The target was the C-terminal B3-like DNA-binding domain of a bacterial NgoFVII-type restriction endonuclease: MESVTLTLLDSDTRETPKRSGINWGQRDRREHNQAYINIPAKVGRSGFFPERYETFTVVTDDNKQMICVRAQDEGKGLHSTLNNSLLGEYFRYRLGLKSGEFVTKEHLLKYGRTDITFYKIDAENYLMDFSVH

The starting binder was a 119-residue nanobody: EVQLVESGGGVVQPGGSLRLSCAASGFTLSSYGMYWYRQAAGIERELIASISSRGKTYYVDSVKGRFTISRDNSENTMYLQMNSLRAEDTGLYYCATLLDEDDPPYGVWGQGTLVTVSS

In silico complex, binder last:
Amino acid sequence: MESVTLTLLDSDTRETPKRSGINWGQRDRREHNQAYINIPAKVGRSGFFPERYETFTVVTDDNKQMICVRAQDEGKGLHSTLNNSLLGEYFRYRLGLKSGEFVTKEHLLKYGRTDITFYKIDAENYLMDFSVH
Amino acid sequence: EVQLVESGGGVVQPGGSLRLSCAASGFTLSSYGMYWYRQAAGIERELIASISSRGKTYYVDSVKGRFTISRDNSENTMYLQMNSLRAEDTGLYYCATLLDEDDPPYGVWGQGTLVTVSS
């Protein structure tokens, strides 16, 4: 089964981003859970994920289901469709954080990983694995 | 001024058909992904269908085989053909898009059109 692993950290700072990615909603007048997962350009061009604006189903390692889409310039954002809070709420739940809380690198390190792994089941269906051991 | 306006909702008997329209203004709808959502009373909006900028369609299982999303680029309009309607299809139907060329991206929603399926 094909897989890719995506970092939740900013590639330049090696910290969680302040106003994008998992913390995209951490801005004035936004819902604070809003989030997306950054898809690096190399992965975005590999054909592993559907193309920009194509919709697909994601099932998590703990049996949640989300409907997702690639969006933003070059399809760099993996979003839970137009309800961008679902993905961010999911992460905060898995990390044991309060709804809307800013996610830090320390939260991820304490949890046991700073990345997330996707497995391609078929063209419209993916497994998202955020488990730790 | 970006706007989406739905139309075509109404009252229909079970097994009937309706065609919803979503007229876009202020942007070219074929340049973006376009979505249909529905909302039953007291429930959150749920995605039911989408069409990508290149025309690739997606449907949730509950509407697969019964609903067809399409668009007419010359009219800047998206459609939802709904066949074999059931009581559980009753709700407010919205079209929507994500305008993602600016940072930050923002969602655009229509006002909704009501579909009532009742005997």

Residues are numbered sequentially along each chain, not by an antibody scheme. The site combined nonpolar target side chains, including W24, Y53, I67 and L82, with polar ones such as T55, T57, Q72 and T81, and charged loop residues such as R27, R30, R52 and E54. All structures and binding outcomes described here were computed by a predictive model, not measured. Each trial was compared with the baseline, the best design up to that point.

The first trial combined Y58H in CDR2 with L98V and D100V in CDR3. Y58 had hydrogen-bonded to target T57, L98 had rested on target L82, and D100 had engaged target R52, Y53 and Q72. In this variant, the predicted bond with the target was weaker than in the baseline. The binder adopted a different pose, with V98 against target T55, T81 and L82, H58 hardly in contact, and V100 touching only target Y53. Lost polar contacts probably contributed, and the start remained the baseline.

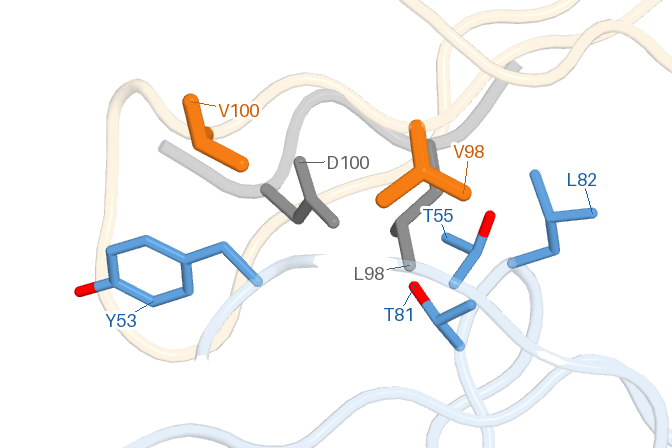
D100V and L98V near target Y53, T55, T81 and L82, with the old binder laid onto the new pose; old side chains are gray, new ones orange and target residues blue. Only one of the repeated predictions is pictured each time, with dashes for its possible hydrogen bonds; a bond that most other predictions lack is treated as absent in the text.

Next came Y32I in CDR1 and L98F. Y32 had grazed target Y53, while L98 lay against target L82. Predicted binding trailed that of the baseline by a wide margin. No reliable pose emerged, so there were no contacts to explain the loss.

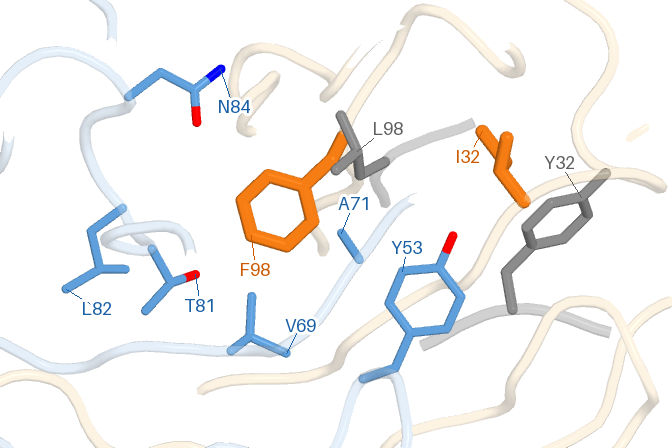
L98F and Y32I with target Y53, V69, T81 and L82.

The third trial made G33H, S50I and S53F. G33 had brushed target Y53, S53 had packed against it, and S50 had hydrogen-bonded to target T55. These replacements were predicted to leave the nanobody a much poorer binder. Its placement was again uncertain, although three larger side chains may have crowded a close-fitting surface.

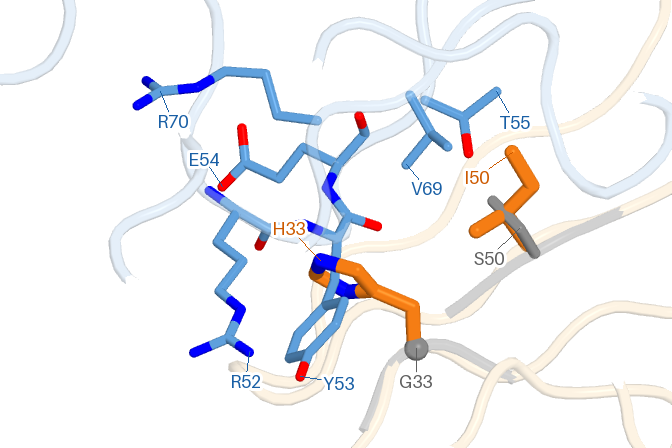
G33H and S50I, laid onto the earlier pose, near target Y53, E54 and T55.

Y32R, S53D and P104F followed. Y32 and S53 both lay by target Y53, and P104 leaned on target R30. The modelled bond with the target was stronger than in the baseline, and all three were carried forward. F104 reached target W24 as well as R30, R32 had no steady partner, and D53 only skimmed target R52 and Y53. Binder Y35 also took over from Y37 in hydrogen-bonding to target T81. An aromatic ring suits tryptophan and arginine neighbors, but its share of the gain was not isolated.

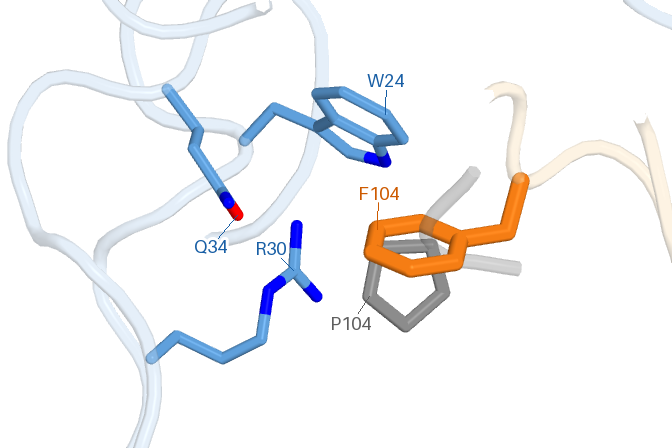
P104F beside target W24, R30 and Q34, with the old binder laid onto the new pose.

L98P then replaced a leucine that now touched target Y53 and L82. Computed binding fell far behind that of the baseline. P98 made no lasting contact, the pose shifted, and binder Y35 lost its hydrogen bond to target T81. Proline probably both removed useful nonpolar packing and constrained the backbone at the base of CDR3.

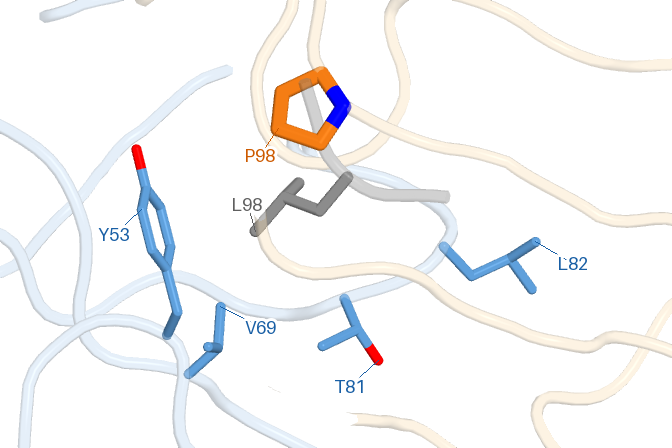
L98P with target Y53, V69, T81 and L82.

The sixth trial joined T57H, D100M and P105H. Binder T57 had scarcely reached target E124, D100 had hydrogen-bonded to target Y53 and the Q72 backbone, and P105 had nestled among target W24, A71, Q72 and H79. The predicted result was a far poorer binder than the baseline. H57 found no steady partner, M100 merely touched target Q72, and H105 no longer packed against target W24 or A71. Methionine could not reproduce the aspartate's hydrogen bonds, and histidine may have fitted the pocket badly.

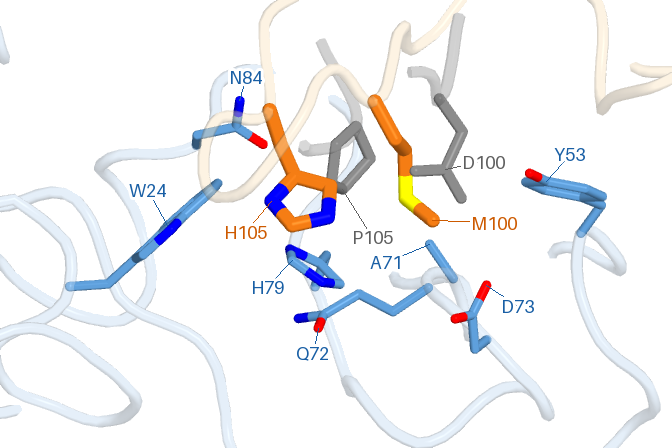
P105H and D100M among target W24, Y53, A71, Q72 and H79.

T97L and L98Y altered neighboring residues, with T97 at the edge of target L82 and L98 against target Y53 and L82. The predicted bond with the target was much weaker than in the baseline. L97 stayed marginal, whereas Y98 packed widely and hydrogen-bonded to target H79 and N84. However, binder D100 lost its hold on target Y53, and binder K56 lost a salt bridge to target E54. The large ring may have gained its contacts at the expense of the surrounding fit.

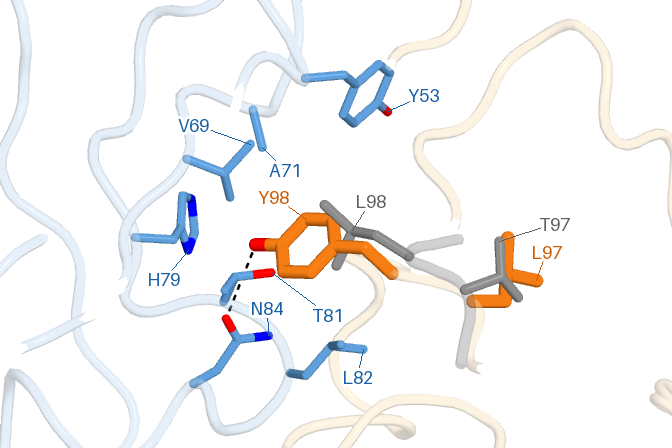
L98Y and T97L with target Y53, V69, H79, L82 and N84.

G33A added a methyl group to a CDR1 residue that had no steady target contact. Predicted binding surpassed that of the baseline, and the replacement was kept. A33 only brushed target Y53, while binder L98 gained contact with target V69. These small changes hardly explained the gain; alanine may have steadied the loop, since it allows fewer backbone conformations than glycine.

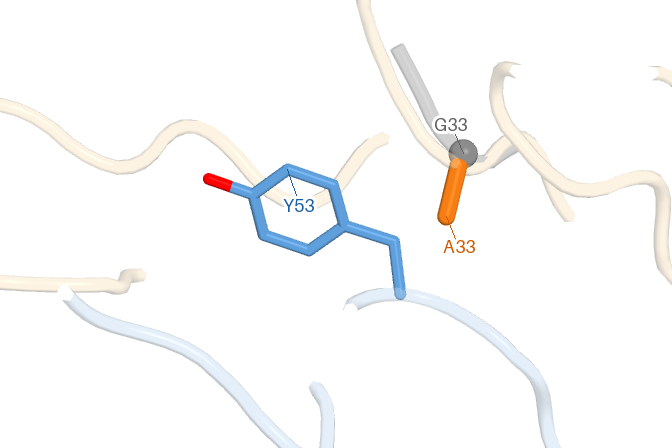
G33A beside target Y53.

The ninth trial made Y35V, L98V and P105T. Y35 had engaged target T81 and L82, L98 had touched target Y53, V69 and L82, and P105 had occupied the pocket by target W24. Against the baseline, the set was predicted to make a much poorer binder. No dependable pose was found, though shortening two side chains around target L82 plausibly undermined the packing there.

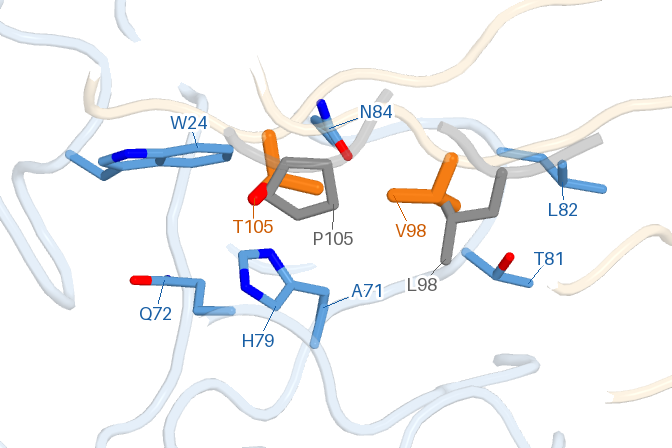
P105T and L98V with target W24, A71, H79 and L82.

Y58H was then paired with P105A. Y58 had lain against target T55 and E124 and hydrogen-bonded to target T57, while P105 contacted target W24, A71, Q72 and H79. In this variant, the computed bond was far weaker than in the baseline. H58 hydrogen-bonded to target T57 and E124 but lost the tyrosine's packing, and A105 only grazed target N84. Alanine was probably too small for the pocket, although either replacement could have been costly.

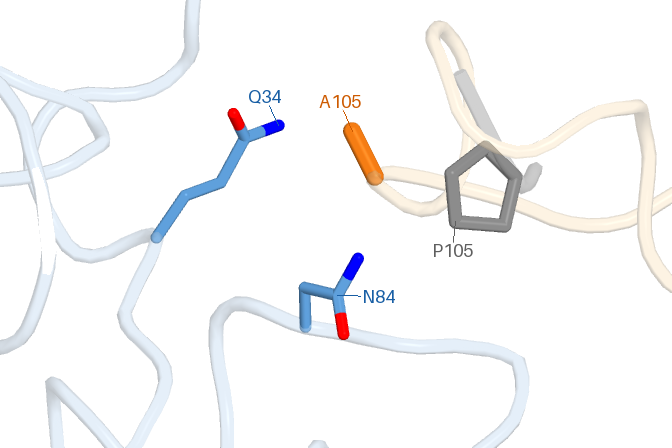
P105A near target Q34 and N84, with the old binder laid onto the new pose.

R32Y and P105V came next. R32 had made glancing contact with target Y53, and P105 had sat in its pocket with a backbone hydrogen bond to target N84. Modelled binding surpassed that of the baseline, and both were carried forward. The restored Y32 packed against target Y53, and V105 retained the contacts with target W24, A71, H79 and N84. Binder D102 took over from D103 at target Q72 and D73. Aromatic packing, a compact nonpolar side chain free of proline's constraint, or both may have helped.

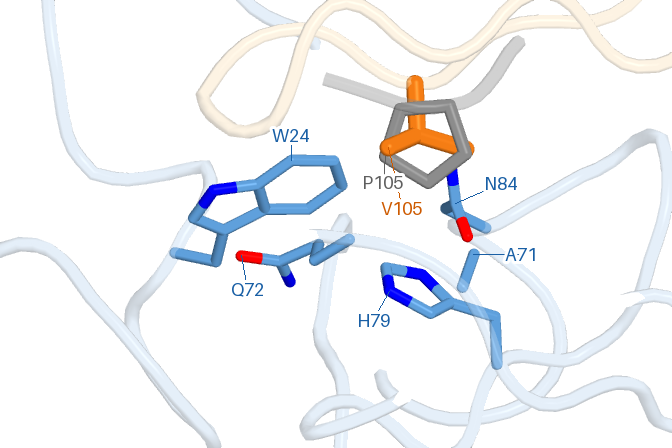
P105V among target W24, A71, Q72, H79 and N84.

S50I, now tried alone, replaced the serine that hydrogen-bonded to target T55. It was predicted to leave the nanobody a far poorer binder than the baseline. No trustworthy pose remained to inspect, but isoleucine is bulkier and lacks a hydroxyl, suggesting that this spot needed a small polar residue.

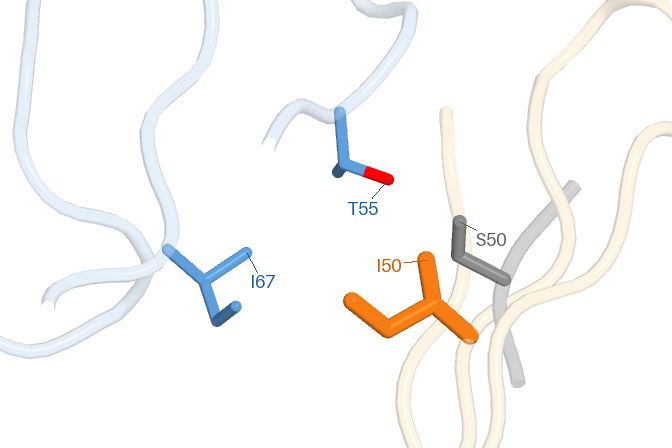
S50I with target T55 and I67.

The following trial combined S52Y and D102Q. S52 had touched target Y53 and E54, while D102 had contacted target Q72 and hydrogen-bonded to the target's D73 backbone. Predicted binding lagged far behind that of the baseline. Y52 added hydrogen bonds to target T55, and Q102 bonded to target D73. Yet binder Y32 and A33 left target Y53, and binder Y35 lost its bond to target T81. Accommodating the tyrosine may have displaced CDR1.

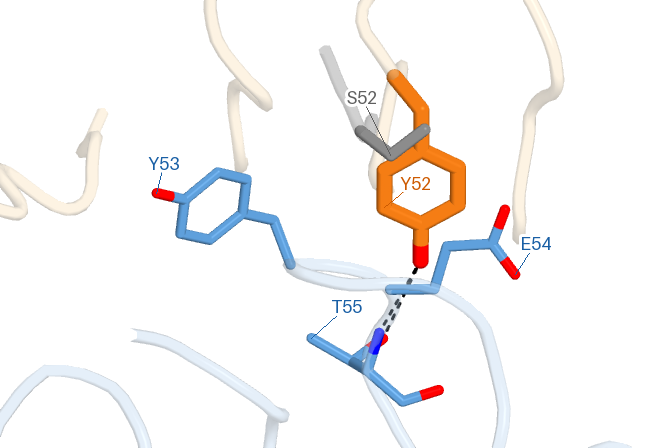
S52Y beside target Y53, E54 and T55.

A33Y, Y58L and V105L were tried together. A33 had rested on target Y53, Y58 had hydrogen-bonded to target T57, and V105 had met target W24, A71 and H79. The expected bond with the target was much weaker than in the baseline. Y33 touched target Y53 and E54, L58 touched only target E54, and L105 lost target W24. Binder Y35 also came away from target T81. Extra bulk at positions 33 and 105 and the missing hydroxyl at 58 were all plausible causes.

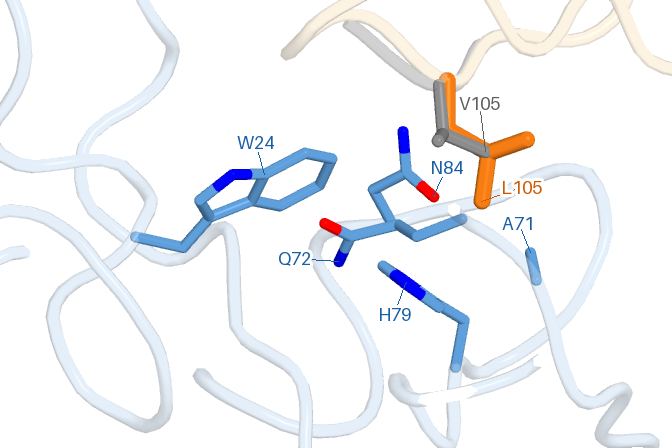
V105L among target W24, A71, Q72, H79 and N84.

Y35T replaced the tyrosine that lay across target T81 and L82 and hydrogen-bonded to the former. Computed binding fell well short of that of the baseline, a large loss. T35 had no stable contact, and binder D102 let go of target Q72 and D73. Threonine kept a hydroxyl but apparently lacked the reach and surface of the ring.

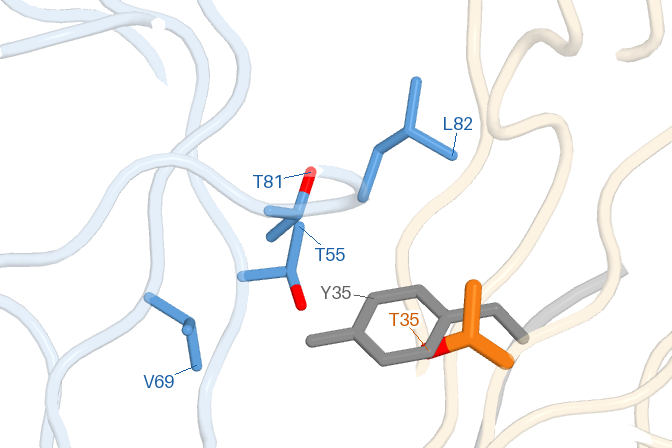
Y35T with target T55, V69, T81 and L82.

The best design overall came from the eleventh trial. It differed from the start by G33A, S53D, P104F and P105V, and was predicted to bind far better, in a confidently modelled pose: EVQLVESGGGVVQPGGSLRLSCAASGFTLSSYAMYWYRQAAGIERELIASISDRGKTYYVDSVKGRFTISRDNSENTMYLQMNSLRAEDTGLYYCATLLDEDDFVYGVWGQGTLVTVSS

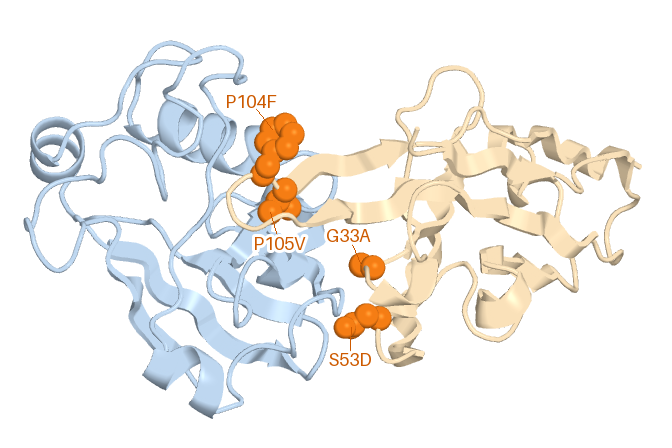
The whole final complex, with the target pale blue, the binder pale orange and side chains that differ from the start as orange spheres.

Taken together, the predictions favored a binder that covered target T81 and L82 with tyrosine at 35 and leucine at 98, supported by framework Y37 and W109. They also favored a small polar serine at 50, facing target T55, and alanine over glycine at 33, beside target Y53. Single replacements supported the preferences at 33, 35, 50 and 98.

Less directly, the combined replacements favored tyrosine at 32 against target Y53, tyrosine at 58 bonding to target T57, and aspartate at 100 linking target Y53 and Q72. Further along CDR3, they favored an aromatic residue at 104 against target R30 and a compact nonpolar one at 105 among target W24, A71 and H79. The changes to avoid were shortening Y35, putting proline or an aromatic ring at 98, and placing bulky side chains at 33, 50 or 52. Even a residue that gained hydrogen bonds brought no predicted benefit when the variant gave up established contacts around target Y53.